Researcher: Which surface of the Culicoides protein CSON003531 does this nanobody cover?

Target: MEIRYQFIYLLALYFLNYLQHVHSGVSMDQLRQTGTLLRQSCQPKFKLTDEQADAIRDGAMPDYKEGKCYLNCLLEMLGVLKKGKILADKAIKTAETMLPPEMKDEFIAGINICKDIPLGKDACENALIIAKCAIDNIPQFFLP

Starting nanobody: EVQLVESGGGLVQAGGSLRLSCVASGIDSISALMAWYRQPPGNERDWVATIVGDNGAYADSVKGRFTVSRDNAKNTLYLQMNSLEPEDTATYYCWDQDEQIWGQGTLVTVSS

Predicted starting complex, target first:
Amino acid sequence: MEIRYQFIYLLALYFLNYLQHVHSGVSMDQLRQTGTLLRQSCQPKFKLTDEQADAIRDGAMPDYKEGKCYLNCLLEMLGVLKKGKILADKAIKTAETMLPPEMKDEFIAGINICKDIPLGKDACENALIIAKCAIDNIPQFFLP
Amino acid sequence: EVQLVESGGGLVQAGGSLRLSCVASGIDSISALMAWYRQPPGNERDWVATIVGDNGAYADSVKGRFTVSRDNAKNTLYLQMNSLEPEDTATYYCWDQDEQIWGQGTLVTVSS
């Protein structure tokens, strides 16, 4: 039911963007291309195969150390995680600055849910916990 | 205080080239993720290019004409703009992801 409202809303914004020549389409292209660049930077550091990185992109959360540390690398480069801790204020500011209006409220709500999730002492394990929380609480969250 | 200062803007004829610079001060190094945006007169700010490490990505409207690059020893981000069109007229801003700050902007005017 709520997916239908989001779909209709996105179609309306897409149509308005076509009429105005700017906005949402460019922002989604920016997000996709930025994700590709982040993967290019982080994937070789942990020697992930393309199959491993593709599985993580597709939502299969890793149960092995290198995949967890890859997640940490992605989140640290976005400035939303540092030394195993969520930088909630920076994550919110990034969402406010870089996301289309139709996405930002849901991302910010999800960040506010996930900022208080219990974390341990291992930065890579914490990145996995945060990534799982984001997938569960942010509609249209995706990894590159 | 961390500051970004853009420079290199000016008036150029269509088909010409400009190289923009964005110099950071008050930090040891610029972030791995930096970006260029532009704001055409009377319009909203638009994404132009992003760099992560040494790899760049571009908006469709500038792909093939603009190149983003960096010199970490100088704490400087560059935008090489070739084959300029009147539609490229805008104030150009750089963005540092880690510091989450904008520069003051540099005006590029492309005349026909």
């Amino acid at each position: 039911m709520e997916i239908r409202y989001q779909f209709i809303y996105l179609l309306a914004l897409y149509f308005l963007n076509y009429l105005q020549h700017v906005h949402s389409g460019v922002s989604m292209d920016q997000l996709r291309q930025t994700g590709t660049l982040l993967r290019q930077s982080c994937q070789p550091k942990f020697k992930l195969t393309d199959e491993q990185a593709d599985a993580i992109r597709d939502g299969a959360m890793p149960d092995y150390k290198e995949g967890k540390c890859y997640l940490n690398c992605l989140l640290e480069m976005l400035g939303v995680l540092k030394k195993g801790k969520i930088l909630a204020d920076k994550a919110i500011k990034t969402a406010e600055t870089m996301l289309p209006p139709e996405m930002k409220d849901e991302f910010i709500a999800g960040i506010n849910i996930c900022k208080d999730i219990p974390l341990g002492k291992d930065a890579c394990e914490n990145a996995l916990i945060i990534a799982k929380c984001a997938i569960d609480n942010i509609p249209q969250f995706f990894l590159p | 205080e961390v500051q970004l200062v853009e420079s290199g803007g000016g008036l150029v004829q269509a088909g010409g080239s400009l190289r923009l610079s964005c110099v950071a001060s008050g930090i040891d190094s610029i972030s791995a993720l930096m970006a260029w945006y532009r704001q055409p007169p009377g319009n909203e700010r638009d994404w132009v290019a992003t760099i992560v490490g040494d790899n760049g990505a571009y908006a469709d409207s500038v792909k093939g004409r603009f190149t983003v690059s960096r010199d970490n020893a100088k704490n400087t981000l560059y935008l090489q703009m070739n084959s300029l069109e009147p539609e490229d007229t805008a104030t150009y801003y750089c963005w540092d992801q880690d510091e989450q700050i904008w520069g003051q902007g540099t005006l590029v005017t492309v005349s026909s």

Modeller: A mostly helical patch, mixing leucines and methionines with polar residues and several lysines. The structures and binding outcomes here are all predictions, with no measurements behind them. Numbering runs sequentially along each chain, without an antibody scheme. Each trial is compared with the working design, the best so far.

Researcher: Binder Thr50 rests against target Leu37, and binder Trp95 against target Thr97. Should I prioritize T50N+W95R?

Modeller: No, predicted binding falls sharply. No reliable pose emerges, so contacts cannot explain the loss.

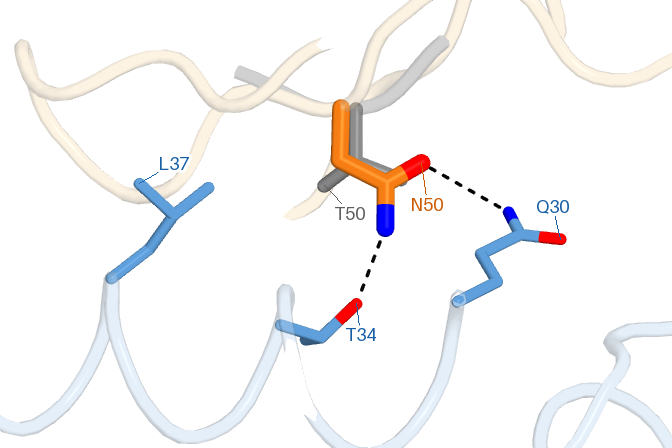
T50N near target Gln30, Thr34 and Leu37, with the old side chain gray, the new one orange and target residues blue. Throughout, dashed lines are the polar contacts of just the one model drawn; the description keeps to bonds found in a majority of the models.

Researcher: From those same contacts, rate T50N+W95F: helps, hurts, or neutral?

Modeller: It hurts predicted binding. Binder Asn50 hydrogen-bonds to target Thr34, while binder Phe95 still meets target Thr97. The milder loss suggests that position 95 accepts an aromatic ring more readily than charged arginine.

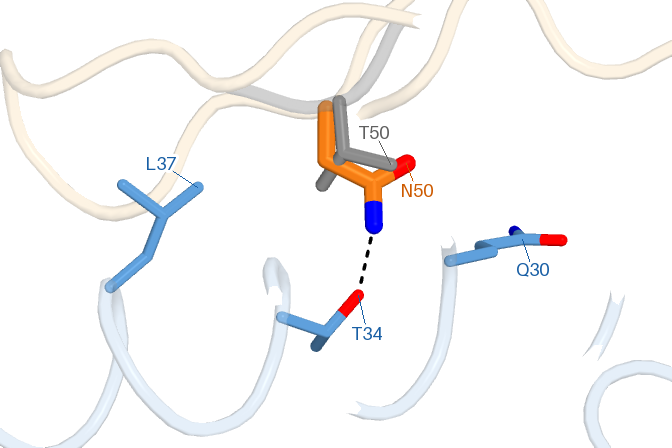
T50N beside target Gln30, Thr34 and Leu37.

Researcher: Binder Leu33 only grazes the target, while binder Val52 contacts target Leu37, Leu38 and Met77. Is L33F+V52I stronger or weaker?

Modeller: Stronger, as modelled, and it becomes the working design. Binder Ile52 keeps those partners, and binder Phe33 reaches target Thr34, Leu38 and Met98. The larger hydrophobic pair probably fills spare space.

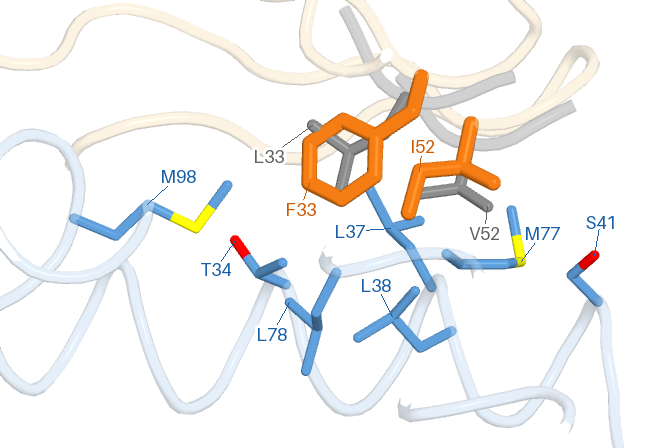
L33F+V52I among target Thr34, Leu37, Leu38, Met77 and Met98.

Researcher: F33L+N55K+G56R removes that ring and changes binder Asn55 and Gly56, which both skim target Leu37. Is it a priority?

Modeller: No, computed binding drops steeply. Binder Leu33 retains only target Met98. Binder Lys55 meets target Gln40, and binder Arg56 hardly engages. Lost packing at 33 is a plausible contributor.

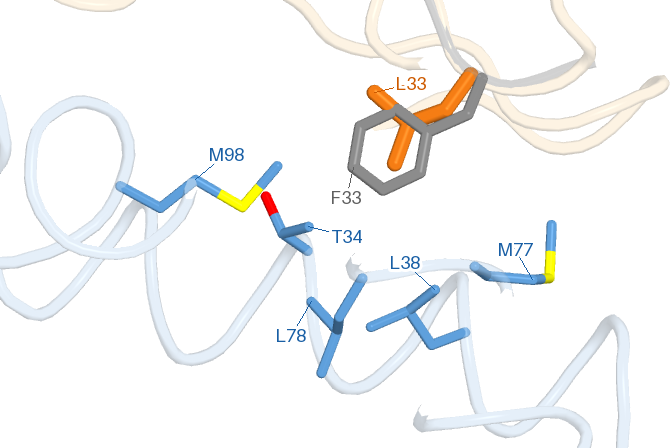
F33L with target Thr34, Leu38 and Met98.

Researcher: Starting again from the packed Phe33 and loosely placed Asn55 of the binder, how does F33Y+N55K rate?

Modeller: It hurts, by prediction. Binder Tyr33 keeps only target Thr34, binder Lys55 again meets target Gln40, and binder Trp95 leaves target Thr97. A hydroxyl may suit these hydrophobic neighbours poorly, though the lysine could contribute to both losses.

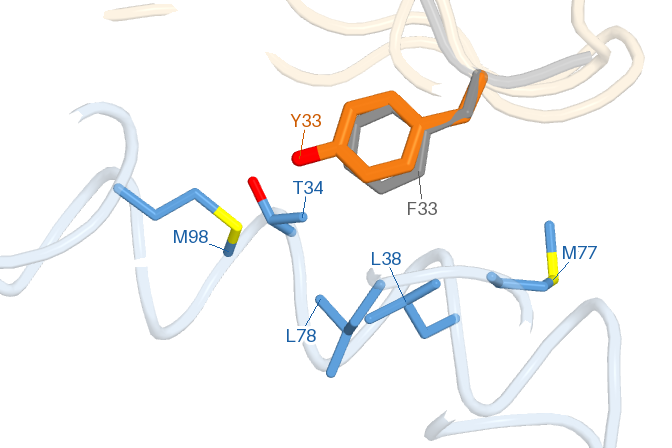
F33Y with target Thr34, Leu38 and Met98.

Researcher: Binder Ile52 lies against target Leu37, Leu38 and Met77, and binder Ala57 against target Gln33 and Leu37. Stronger or weaker with I52L+A57E?

Modeller: Much weaker in the prediction, with no dependable pose. Altered branching at 52 or a larger, charged residue at 57 might spoil the fit.

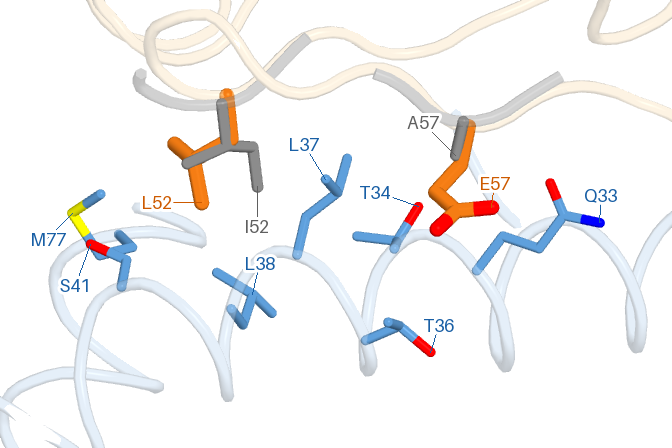
I52L+A57E near target Gln33, Leu37, Leu38 and Met77.

Researcher: At those same sites around target Leu37, should I prioritize I52W+A57W?

Modeller: No, expected binding falls a long way, and the binder's placement is uncertain. Two bulky indole rings may overcrowd spots that are already in contact.

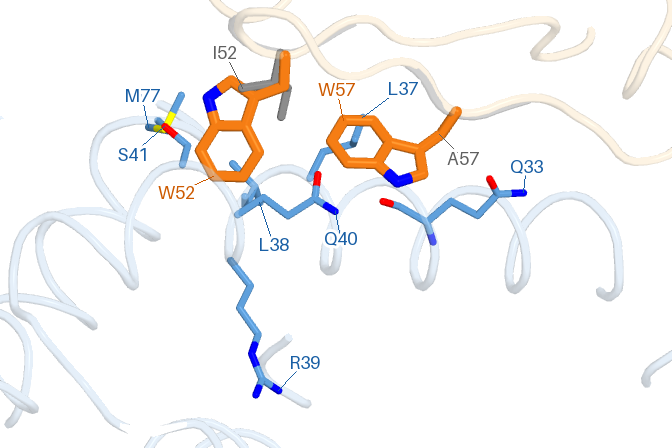
I52W+A57W laid onto the earlier design's pose, with target Gln33, Leu37, Leu38 and Met77.

Researcher: Rate I52M+A57W, which replaces the same packing pair.

Modeller: It hurts badly in the model, again without a trustworthy pose. Flexible methionine offers no rescue alongside tryptophan.

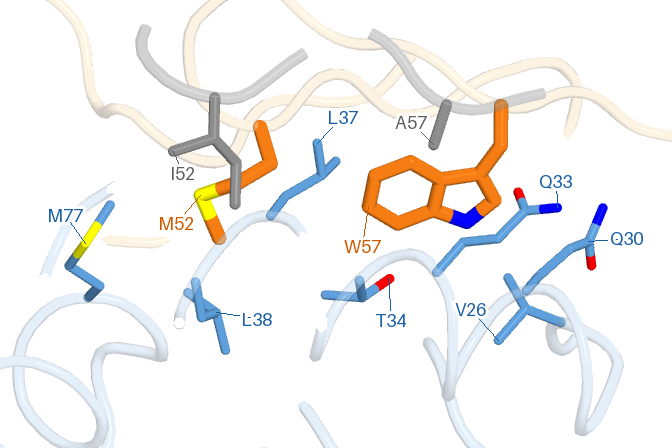
I52M+A57W near target Gln33, Leu37, Leu38 and Met77.

Researcher: In CDR3, Trp95 touches target Thr97, and Gln97 hydrogen-bonds to target Thr94 and the target Leu78 backbone. Is W95F+Q97R stronger or weaker?

Modeller: Far weaker, as computed. Binder Arg97 bonds to the backbone of target Met77 and Leu78, but binder Phe95 finds no lasting contact, and binder Phe33 loses target Leu38. The hydrogen bonds apparently cannot repay the lost packing.

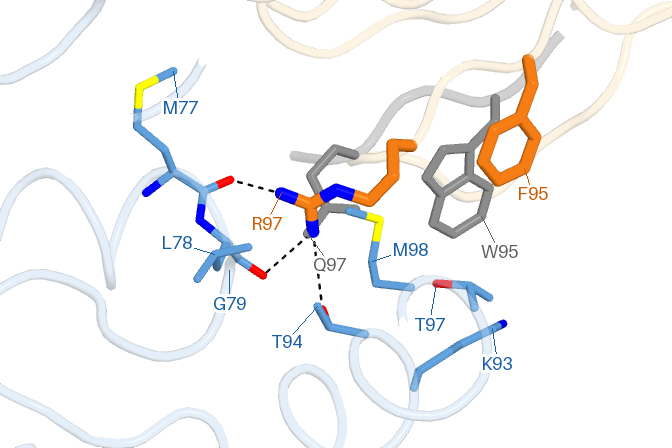
W95F+Q97R with target Met77, Leu78, Thr94 and Thr97.

Researcher: Binder Ala57 touches target Gln33 and Leu37, and binder Asp98 bonds through its backbone to target Lys90. Does A57S+D98N deserve priority?

Modeller: No, predicted binding falls. Both positions keep their contacts, so those don't explain it. Extra polarity beside the leucine or a lost negative charge near the lysine might.

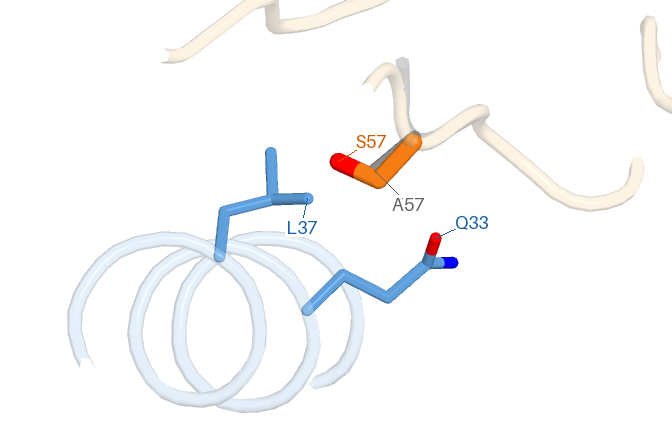
A57S beside target Gln33 and Leu37.

Researcher: G53D+A57G changes that same alanine and binder Gly53, which has no consistent partner. Does it help or hurt?

Modeller: It helps predicted binding, and both mutations join the working design. Binder Asp53 hydrogen-bonds to target Ser41 and forms a salt bridge with target Lys45. Binder Gly57 makes little contact, while binder Asn55 settles against target Gln40. Charge pairing and a more pliable CDR2 may both contribute.

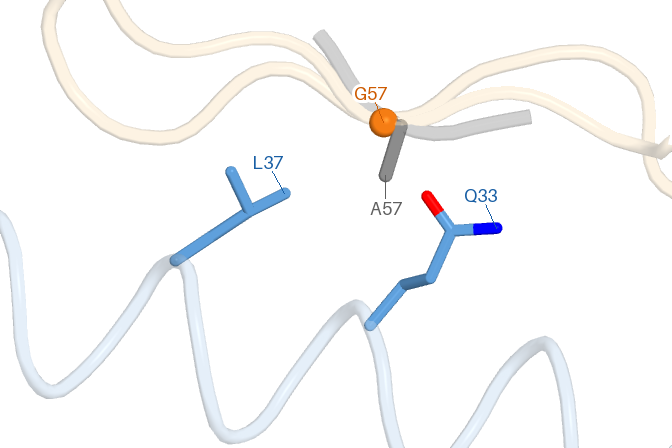
A57G beside target Gln33 and Leu37.

Researcher: I52Y+D53N+G56A replaces the binder's packed Ile52, its salt-bridging Asp53, and its Gly56, which brushes target Leu37. Stronger or weaker?

Modeller: Much weaker by prediction, with no credible pose to inspect. Crowding at 52 and the missing charge at 53 are possible causes.

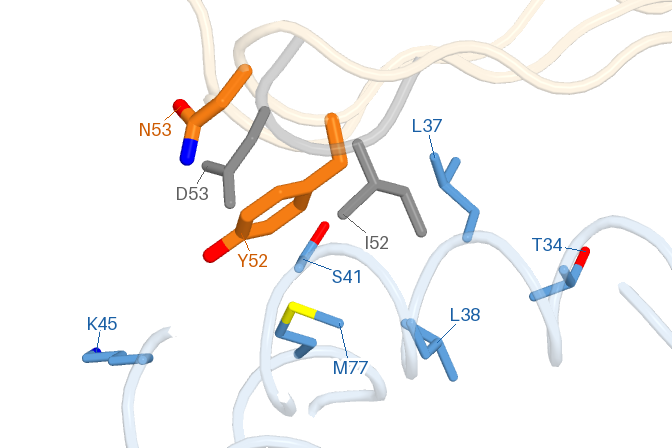
I52Y+D53N near target Leu37, Leu38, Ser41 and Lys45.

Researcher: Binder Asp53 bonds to target Ser41 and Lys45, and binder Gln97 to target Leu78 and Thr94. Should I prioritize D53L+Q97W?

Modeller: No, modelled binding falls heavily. Binder Leu53 touches target Ser41 and Met77, and binder Trp97 covers target Leu78, Thr94 and Met98. However, the salt bridge goes, and binder Phe33, Ile52 and Gln100 each lose packing, perhaps displaced by the added bulk.

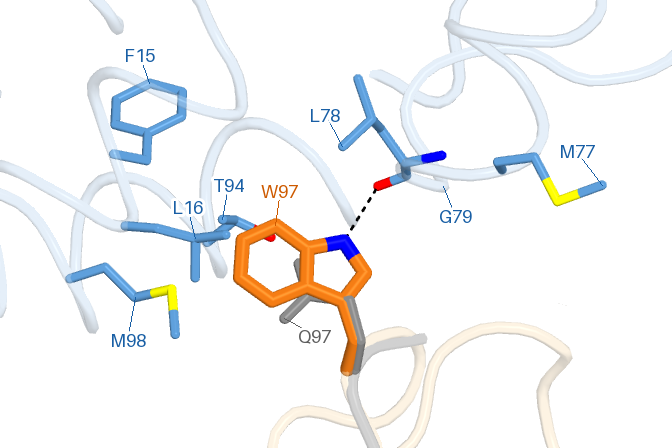
Q97W with the old binder laid onto the new pose, near target Leu78, Thr94 and Met98.

Researcher: Binder Asn55 touches target Gln40, binder Gly56 skims target Leu37, and binder Gln97 has those hydrogen bonds. Rate N55Y+G56T+Q97V.

Modeller: It helps, as predicted, and all three carry forward. Binder Tyr55 spreads over target Leu37, Gln40 and Ser41, while binder Thr56 stays peripheral. Binder Val97 meets target Leu78, and binder Trp95 gains target Thr94 and Met98. Broader packing seems to outweigh the lost hydrogen bonds.

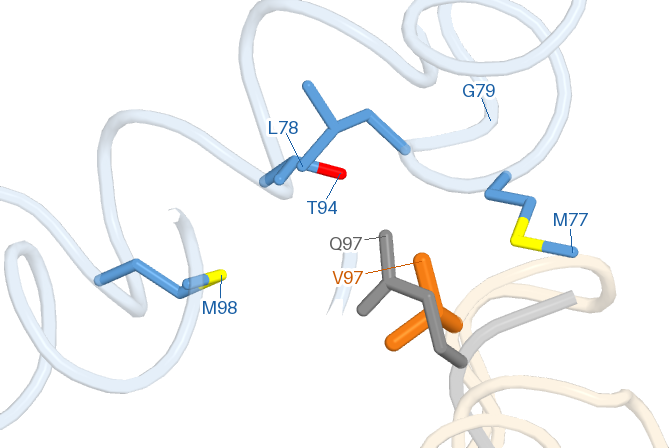
Q97V with target Leu78, Thr94 and Met98.

Researcher: Binder Ala32 grazes target Met77, binder Ile52 contacts target Leu37 and Leu38, and binder Tyr58 bonds through its backbone to target Gln33. Is A32V+I52Y+Y58E stronger or weaker?

Modeller: Far weaker in the model, with no settled pose. Tyrosine at 52 is again a suspect, though never tried alone.

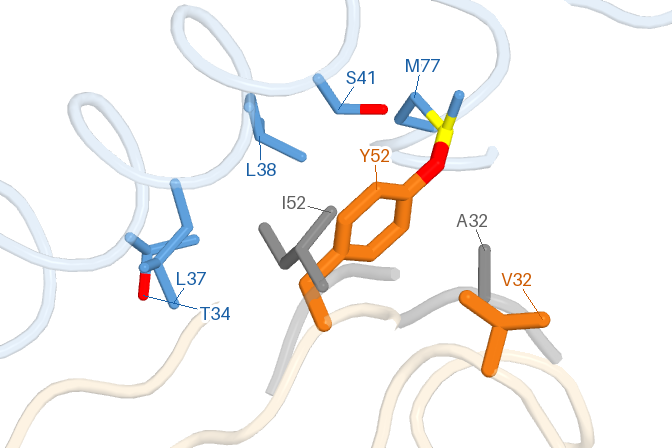
A32V+I52Y near target Leu37, Leu38 and Met77.

Researcher: From those same contacts at 52 and 58, should I prioritize I52V+Y58R?

Modeller: No particular reason; predicted binding is about unchanged, so the working design stays. Binder Val52 contacts target Leu37, Leu38 and Met77, and binder Arg58 preserves the backbone bond. Valine branches like isoleucine, and a backbone bond needs no specific side chain, which may explain the tolerance.

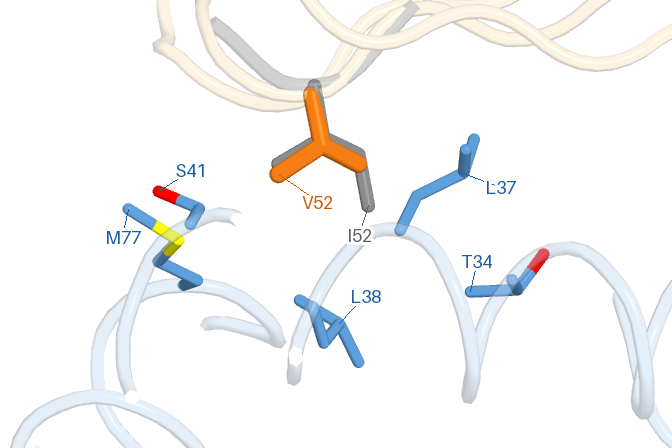
I52V among target Leu37, Leu38 and Met77.

Researcher: Binder Asp53 pairs with target Lys45, binder Asp98 bonds to target Lys90, and binder Gln100 touches target Lys90 and Lys93 while bonding to Thr94 there. Rate D53Q+D98S+Q100L.

Modeller: It hurts computed binding greatly. Binder Gln53 and Ser98 reach target Met77, and binder Leu100 packs without the hydrogen bond. Binder Glu99 gains a salt bridge to target Lys90, but the lost polar contacts at 53 and 100 probably matter more.

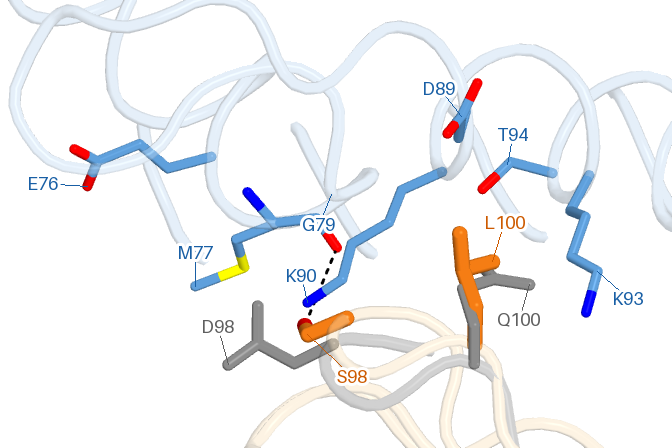
D98S+Q100L with target Met77, Lys90, Lys93 and Thr94.

Researcher: Binder Thr50 rests on target Leu37, binder Gly57 only brushes it, and binder Asp98 has its backbone bond. Stronger or weaker with T50S+G57D+D98S?

Modeller: Weaker, as modelled. Binder Ser50 scarcely reaches target Leu37, binder Asp57 presses on target Gln33 and Leu37, and binder Ser98 switches to target Met77. Binder Tyr37, Trp47 and Tyr58 lose contacts with target Gln30 or Gln33, suggesting that this edge shifts.

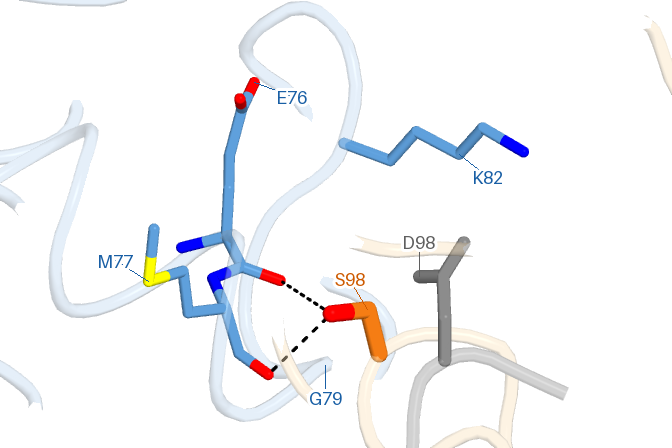
D98S near target Glu76, Met77, Gly79 and Lys82.

Researcher: Which design is best overall?

Modeller: The one carrying L33F+V52I+G53D+N55Y+G56T+A57G+Q97V. Its predicted binding is far better than the start's, and its interface is confidently modelled.

Final nanobody: EVQLVESGGGLVQAGGSLRLSCVASGIDSISAFMAWYRQPPGNERDWVATIIDDYTGYADSVKGRFTVSRDNAKNTLYLQMNSLEPEDTATYYCWDVDEQIWGQGTLVTVSS

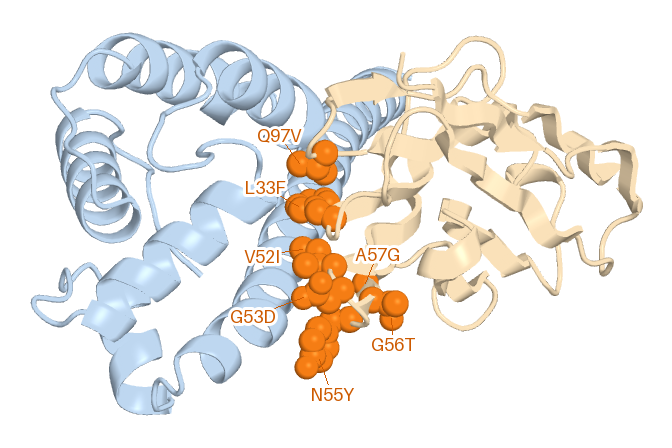
The final complex, with the target pale blue, the binder pale orange and the mutated side chains as orange spheres.

Researcher: What does this target want from a binder?

Modeller: Every trial combines mutations, so individual preferences are inferences. The predictions favor a closely fitted hydrophobic centre. That means binder Phe33 against target Thr34 and Met98, isoleucine or valine at 52 against target Leu37 and Leu38, and binder Thr50 and Tyr55 also meeting target Leu37. In CDR3, they favor Trp95 over target Thr94, Thr97 and Met98, with compact Val97 beside target Leu78.

Around that centre, they favor binder Asp53 facing target Ser41 and Lys45, binder Gln100 bonding to target Thr94, and binder Tyr37 and Trp47 staying against target Gln30. They disfavor designs with aromatic bulk at 52, anything larger than alanine at 57, lysine at 55, or arginine or tryptophan at 97. Once the salt bridge at 53 is present, every variant that gives it up is predicted to bind far worse, even when it gains contacts elsewhere.